Client: The target is phosphoribosylpyrophosphate synthetase from Bacteroidota, possibly just one domain: MTLNGYDTLVEASNDLRKRGFTARYELKGNKLENIETHKTYQPEDLQIVEYHRFEGKSNPADSAIIFALEMIGEEEKGTVIMNYSSEVNMDLFAFMDKVRIKPSVSD

The starting antibody Fv, numbered sequentially along each chain, is: VH: QVQLVQSGSEVKKPGASVKVSCKASGYTSTSGFISWVRQAPGQGLEWMGWILPSFGFAKYGNNLQGRVTVTTDTSTATAYMEVRSLTSDDTAVYYCARMGLVIPKYYTLVWGQGTLVTVSS VL: DVVMTQSPLSLPVTLGQPASISCRSSQSLLDSDGDILLNWFQQRPGQSPRRLIYKASNRASGVPDRFSGSGSGTTFTLKISRVEAEDVGIYYCMQSFTAVLTFGQGTKVEIK

A model of the two together, with the target as the first chain:
Amino acid sequence: MTLNGYDTLVEASNDLRKRGFTARYELKGNKLENIETHKTYQPEDLQIVEYHRFEGKSNPADSAIIFALEMIGEEEKGTVIMNYSSEVNMDLFAFMDKVRIKPSVSD
Amino acid sequence: QVQLVQSGSEVKKPGASVKVSCKASGYTSTSGFISWVRQAPGQGLEWMGWILPSFGFAKYGNNLQGRVTVTTDTSTATAYMEVRSLTSDDTAVYYCARMGLVIPKYYTLVWGQGTLVTVSS
Amino acid sequence: DVVMTQSPLSLPVTLGQPASISCRSSQSLLDSDGDILLNWFQQRPGQSPRRLIYKASNRASGVPDRFSGSGSGTTFTLKISRVEAEDVGIYYCMQSFTAVLTFGQGTKVEIK
């Protein structure tokens, strides 16, 4: 599992897209939704391949995480971004906390 | 059921650092946060920060001026909180607390017994 | 940060009488699921805090029914219907609506 291999969130997102993580997800209610297809997933449908943390400029409160996700039993791959400024959606933290982390096979 | 056991009291000199441990027993899942809260003598509770152990993702209170770091060691089910550049104003009891996240956002909170840190001038 | 303001800060009470503690938030604590993310904690002398009330009005496990919470929007109340000797201590409200957690100043309950 690769952590913090990028200088910026944009660099991470672009590289992950080049590596096949092209779908983008957002939490809708208690399910994760592909924003283009509107297909939804439960935590058990997913696994985390890698994640990258980004700290805010002068305050950790502006930090973010990007997750690279695979759909179990499907070919779809994509990303979800979690920000935790003062208005962060704690429901997304709760959702992602239930998603299993894929054991590293390349590291 | 989860219990939180903290390291023993410490006496430190100004300018030093302190690292308090908080060990979970009873098989802590990856769900939920570990929060750190302190209480100076005769004062109220002050939230210091939390960590989401699954991802090492942490958030801190602004009043701590970047002097606080929280970490976890999942192999030992232990969370750590470090305060650097101590002053006498940092004399307090330091608590860890586990906050569970459930959808919907119901929290279950278990507190450690507290760790007294005394910073003597 | 969400500011939490308690009143009174000191509350002398007579055993067997009711007590009431107020807490106000600088913004609504109502989430999109309809839950009010306001908690009450009790700290007895020399002890760690313990949770009394979650989601504004739900008693935590093991909390006597003389404790009740109410409120909505930005104003919340903790009530003790009949104060007992073991109720001495400091009571805190705390919001968990935002990722930056904040406490009220505390209300010290003591026997006259």

Consultant: Every structure and effect on binding here comes from computation rather than experiment.

Client: Writing H: for the heavy chain, L: for the light and no prefix for the target, does H:S54K make binding stronger or weaker?

Consultant: Stronger, by prediction, so it becomes the running best. In CDR-H2, serine hydrogen-bonds to D97. Lysine reaches the backbones of D97 and V99 and lies against D97 and I101. Its length and charged tip probably suit those backbone oxygens.

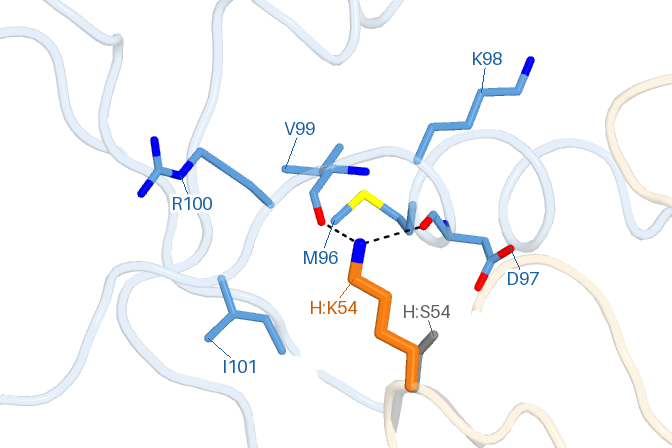
H:S54K near D97, V99 and I101, with the old side chain gray, the new one orange and target residues blue. The close-ups each come from a single predicted structure, whose polar contacts are dashed; only those that persist from model to model count as bonds in the text.

Client: Does the L:F97L variant bind more tightly or more loosely than the running best?

Consultant: Neither; it is predicted to bind about as well, and is not kept. This CDR-L3 phenylalanine only grazes E87 through M90, and leucine grazes M90, so little seems at stake.

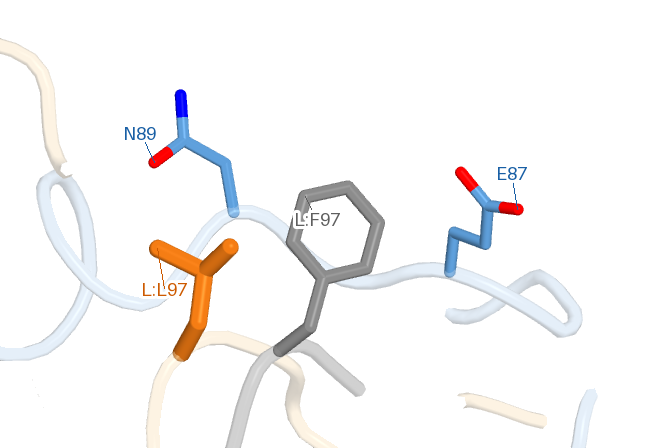
L:F97L near E87 and N89.

Client: Is L:T98L an improvement?

Consultant: No, it's computed to be on par, so threonine stays. Leucine gives up a hydrogen bond to the S86 backbone and rests on E87 and N89 instead of S86 and E87, apparently an even trade.

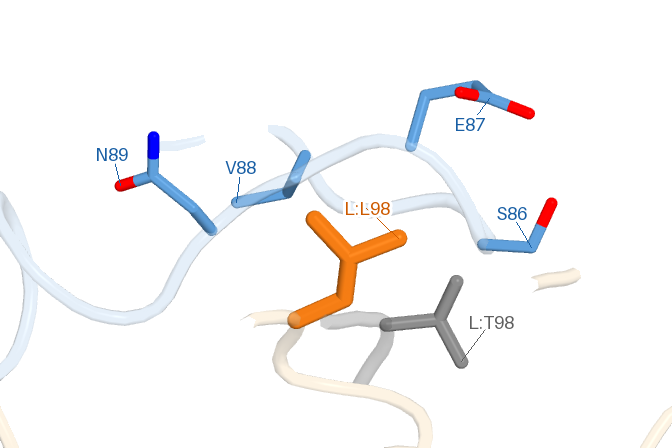
L:T98L beside the loop from S86 to N89.

Client: Stronger or weaker with H:K54W, H:K59V, L:D33R and L:T98K together?

Consultant: Far weaker in the prediction, with no reliable binding pose. The edits remove the lysine that bonds to D97 and V99 and the one resting on Y84, but no single change can be blamed.

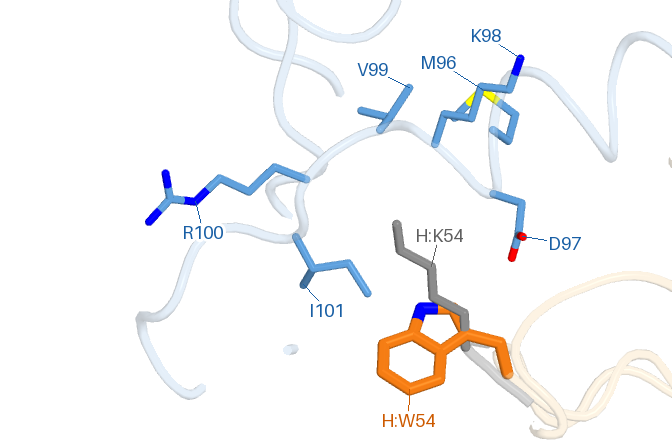
H:K54W near D97, V99 and I101.

Client: Do H:F55G, H:F57D and L:S32R tighten or loosen binding?

Consultant: They are expected to loosen it greatly, leaving the pose uncertain. H:F55 sits among I48, Y51, F67, M96 and I101, while H:F57 covers R53, I65, Y84 and F93. Stripping both rings from this largely hydrophobic surface is a plausible cause.

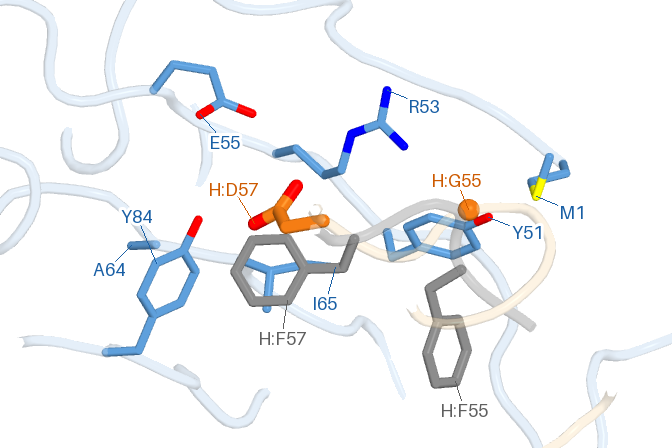
H:F55G and H:F57D near Y51, R53, I65 and Y84, overlaid on the earlier pose.

Client: Does combining H:F33D, H:F55W and L:D33V improve on the running best?

Consultant: No, it's a large predicted setback, without a dependable pose. A charge replaces the CDR-H1 ring touching M90 and F93, and a bulkier ring replaces H:F55. Either could hurt.

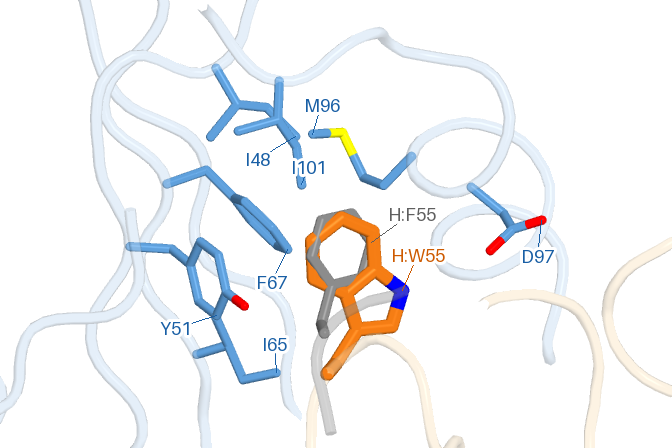
H:F55W near I48, Y51, F67 and M96.

Client: And H:F55W alone: stronger or weaker?

Consultant: Much weaker, as modelled. Tryptophan reaches I65 and M82 but loses M96, D97 and the backbone hydrogen bond to R53. H:K54 also stops packing against D97, suggesting that the larger ring unseats the loop.

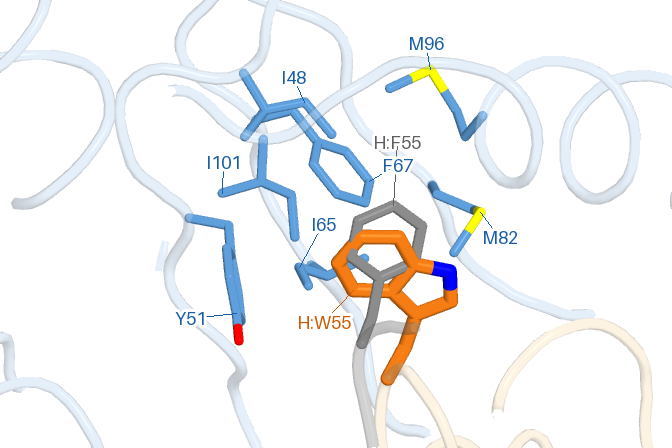
H:F55W among I48, Y51, I65, F67 and M82.

Client: Does H:F57L bind more tightly or more loosely?

Consultant: Neither; predicted binding is similar, and the running best stands. Leucine touches R53, I65, Y84 and F93 just as phenylalanine does, so an aromatic ring appears unnecessary here.

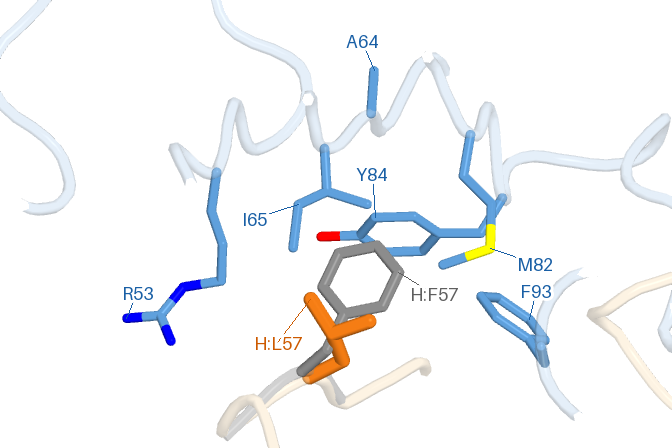
H:F57L among R53, I65, Y84 and F93.

Client: Is a step with H:L52N, H:F57L and L:T98Y an improvement?

Consultant: Yes, a predicted improvement, and all three carry forward. H:L52 merely rests against D97, whereas asparagine hydrogen-bonds to it and touches F93. H:L57 keeps R53, Y84 and F93. L:Y98 exchanges the S86 backbone bond for coverage of E87, V88 and N89. Since H:F57L alone is neutral, the other two may matter more, though neither is isolated.

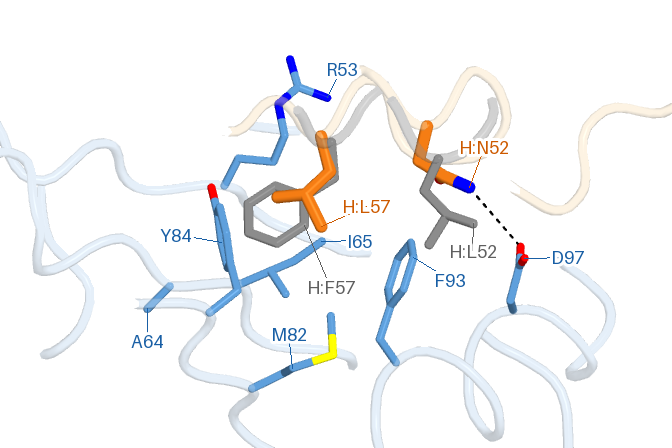
H:F57L and H:L52N near R53, Y84, F93 and D97.

Client: Which word fits L:A99I, stronger or weaker?

Consultant: Neither; it is computed as about equal and set aside. Isoleucine preserves the backbone hydrogen bond with V88 and adds packing on Y84 and V88. However, H:W50 loses M90 and L:Y98 loses E87, perhaps cancelling the gain.

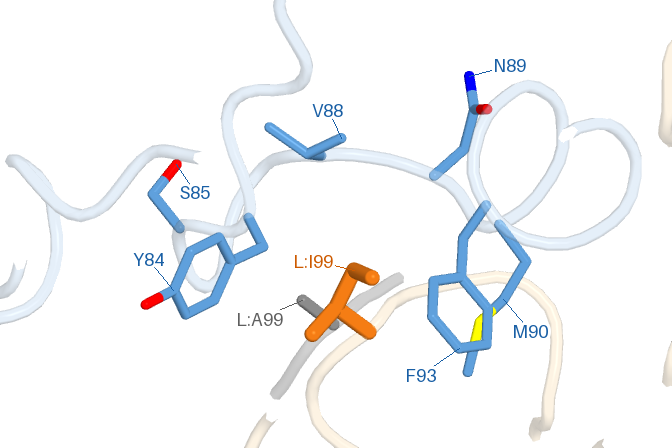
L:A99I near Y84, V88 and M90.

Client: Is binding tighter or looser with H:G32R, H:A58I and L:D31E?

Consultant: Far looser, the prediction says. The H:G32 backbone hydrogen-bonds to D97, which arginine only brushes. Position H:58 stays peripheral, and L:E31 still puts negative charge near D91. The lost bond is a suspect, but an unconfirmed one.

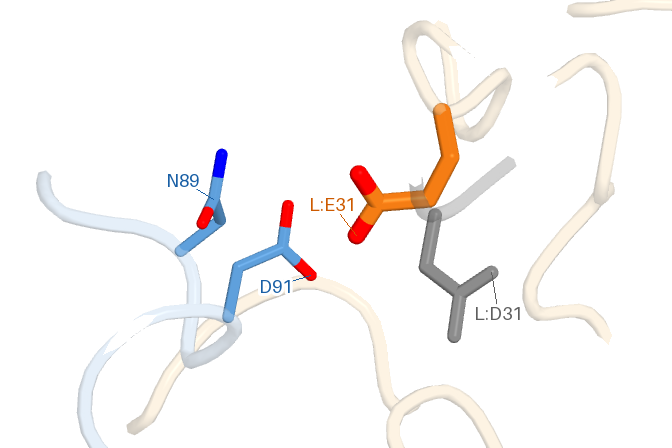
L:D31E near N89 and D91.

Client: Do H:S31T, H:F55Y, H:L57R and L:D33T make an improvement?

Consultant: No, predicted binding falls sharply and no trustworthy pose emerges. A hydroxyl at H:55 and a positive charge near R53 could both be unwelcome. The aspartate that hydrogen-bonds to N30 is also gone, so the cause is unresolved.

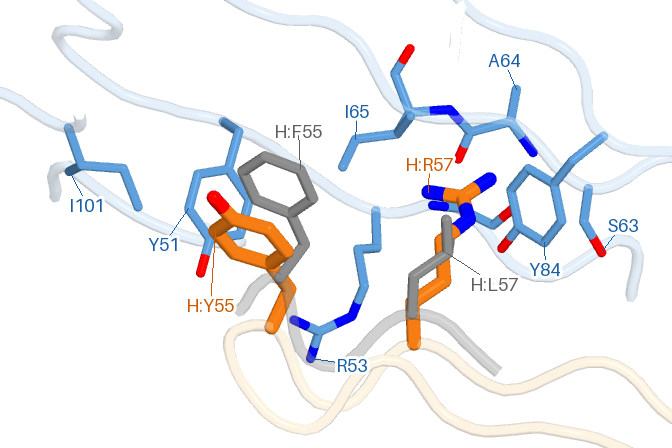
H:F55Y and H:L57R near Y51, R53, I65 and Y84, overlaid on the earlier pose.

Client: Stronger or weaker for H:F55L, H:K59E, L:S32F and L:F97H?

Consultant: Much weaker, by computation. H:L55 retains Y51, F67 and F93 but misses I48, M96, D97, I101 and the R53 bond. H:E59 loses lysine's hydrogen bond to the Y84 backbone, and L:F32 replaces hydrogen bonds to G29 and D91 with packing. L:H97 preserves its contacts, so the other edits look likelier causes.

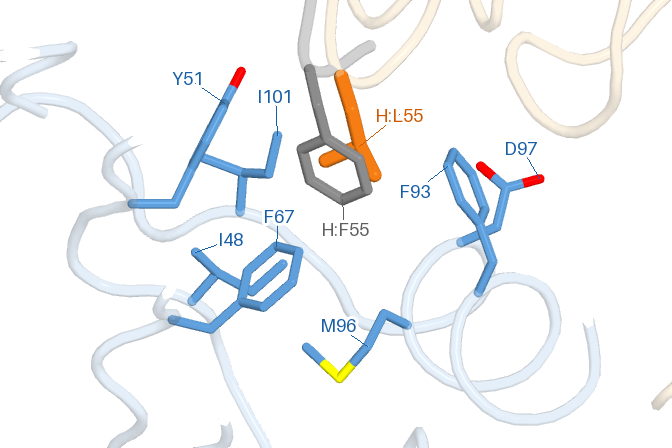
H:F55L among Y51, F67 and F93.

Client: Do H:T30R, H:G32K, H:G56S and L:S32R give a tighter or looser hold?

Consultant: A far looser one is predicted. Neither new CDR-H1 residue holds a steady contact, and the H:G32 bond to D97 disappears. H:S56 gains a backbone bond to R53 as H:F55 loses its own, while L:R32 leaves G29 and D91 for L27. The added positive charges seem to find no partners.

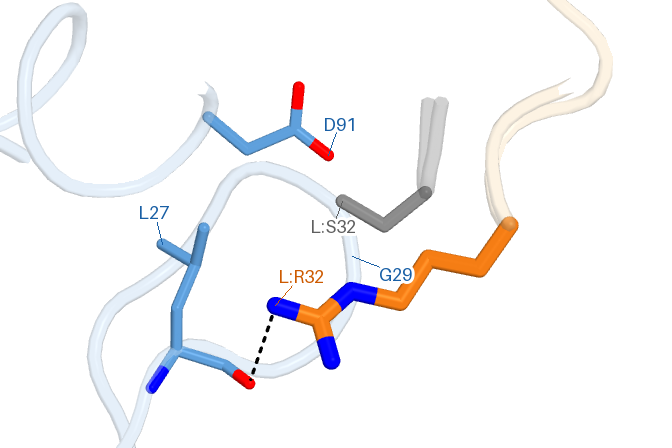
L:S32R near L27, G29 and D91, with the old binder overlaid on the new pose.

Client: Is L:S32D an improvement?

Consultant: No, it's a predicted step backward. In CDR-L1, serine hydrogen-bonds to the G29 backbone and, through its own backbone, to D91. Aspartate loses both and brings negative charge near D91, which probably repels it.

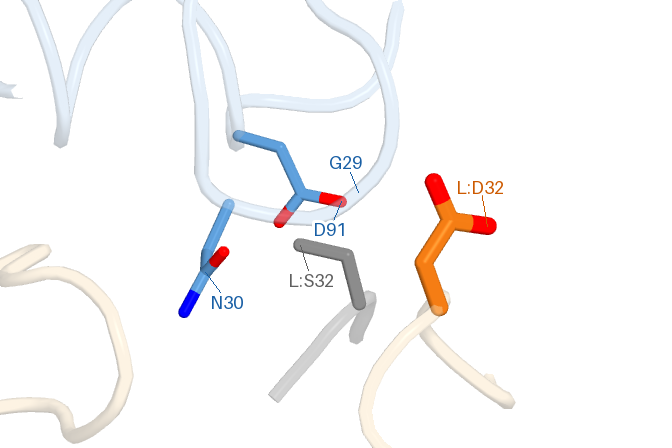
L:S32D near G29, N30 and D91.

Client: Is H:F55N stronger or weaker?

Consultant: Far weaker as modelled, with no convincing pose. A small polar amide presumably cannot fill the hydrophobic pocket around I48, F67 and M96. With tryptophan also faring badly, both shape and nonpolar character seem to matter.

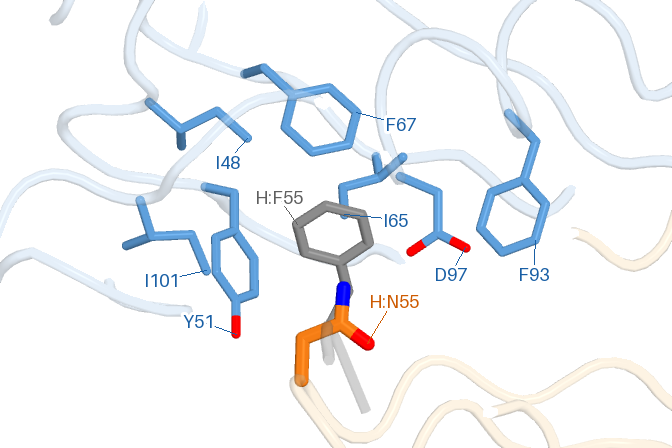
H:F55N near I48, Y51 and F67, overlaid on the earlier pose.

Client: With L:D31I, L:F97L and L:Y98W, does it bind more tightly or more loosely?

Consultant: Much more loosely, by prediction. L:I31 removes a like charge near D91 but makes no lasting contact. L:L97 loses N89 and the backbone bond with M90, and L:W98 also loses N89. L:F97L is neutral earlier, but phenylalanine now has more to lose, which may contribute.

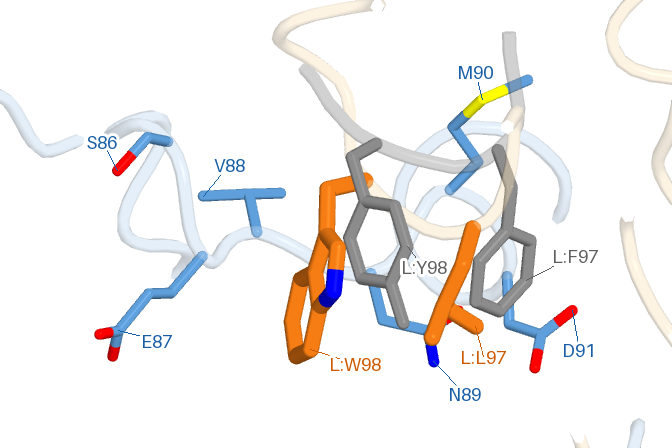
L:Y98W and L:F97L along the stretch from S86 to D91.

Client: Are H:L57I, H:P104G, L:D33Q and L:A99I an improvement?

Consultant: Yes, they improve predicted binding and are all kept. H:I57 regains I65, and L:Q33 swaps a hydrogen bond to N30 for packing on G29 and N30. L:I99 adds side-chain contact with Y84, V88 and M90. H:G104 only skims A94, where proline makes no steady contact, but its flexibility may help nearby H:Y106 settle onto M90 and F93. L:A99I alone is neutral, so credit stays with the combination.

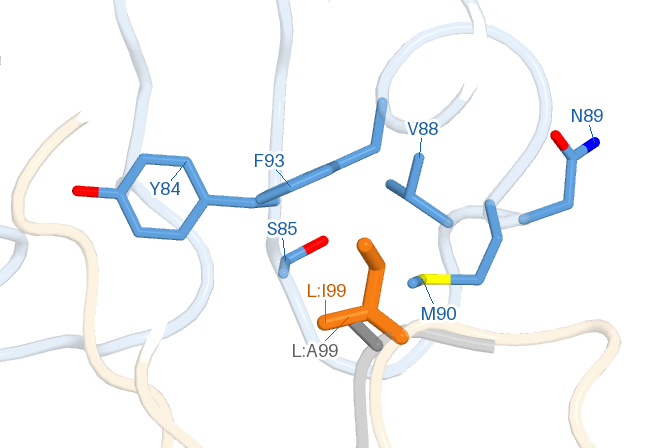
L:A99I among Y84, V88, M90 and F93.

Client: Which design is best overall?

Consultant: That one, predicted with a confident interface to bind far better than the start. It carries H:L52N, H:S54K, H:F57I, H:P104G, L:D33Q, L:T98Y and L:A99I: VH: QVQLVQSGSEVKKPGASVKVSCKASGYTSTSGFISWVRQAPGQGLEWMGWINPKFGIAKYGNNLQGRVTVTTDTSTATAYMEVRSLTSDDTAVYYCARMGLVIGKYYTLVWGQGTLVTVSS VL: DVVMTQSPLSLPVTLGQPASISCRSSQSLLDSQGDILLNWFQQRPGQSPRRLIYKASNRASGVPDRFSGSGSGTTFTLKISRVEAEDVGIYYCMQSFYIVLTFGQGTKVEIK

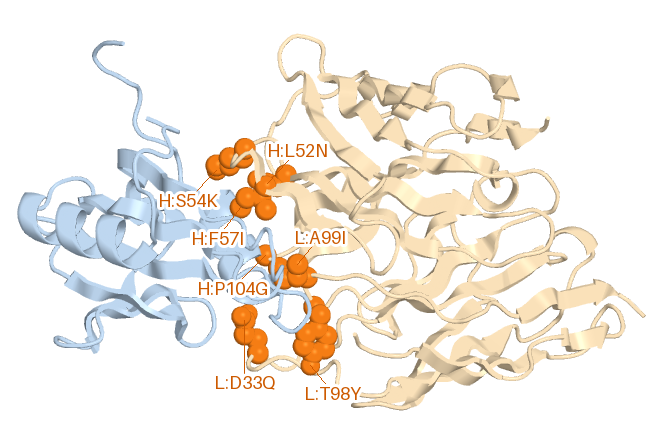
The final complex, with the target pale blue, the binder pale orange and the changed side chains as orange spheres.

Client: What does this target want from a binder?

Consultant: The predictions favor phenylalanine at H:55, in the pocket of I48, Y51, F67 and M96. Every variant replacing it fares far worse. Beside it, H:57 suits a hydrophobic side chain, branched or aromatic, over I65, Y84 and F93.

Around D97 they favor hydrogen-bond donors: lysine at H:54, the only gain traced to a single edit, along with H:N52, H:Y106 and the H:G32 backbone. H:K59 bonds to the Y84 backbone, and H:K105 forms a salt bridge with D91.

Along Y84 to M90, the best design places L:F97, L:Y98 and L:I99, combining large side chains with backbone hydrogen bonds, though extra bulk alone brings no predicted gain.

The predictions argue against resizing H:55 or adding negative charge at L:32, near D91. Less certainly, because those edits come in groups, they also discourage long side chains at H:32, charges at H:57 and removing the lysines at H:54 and H:59.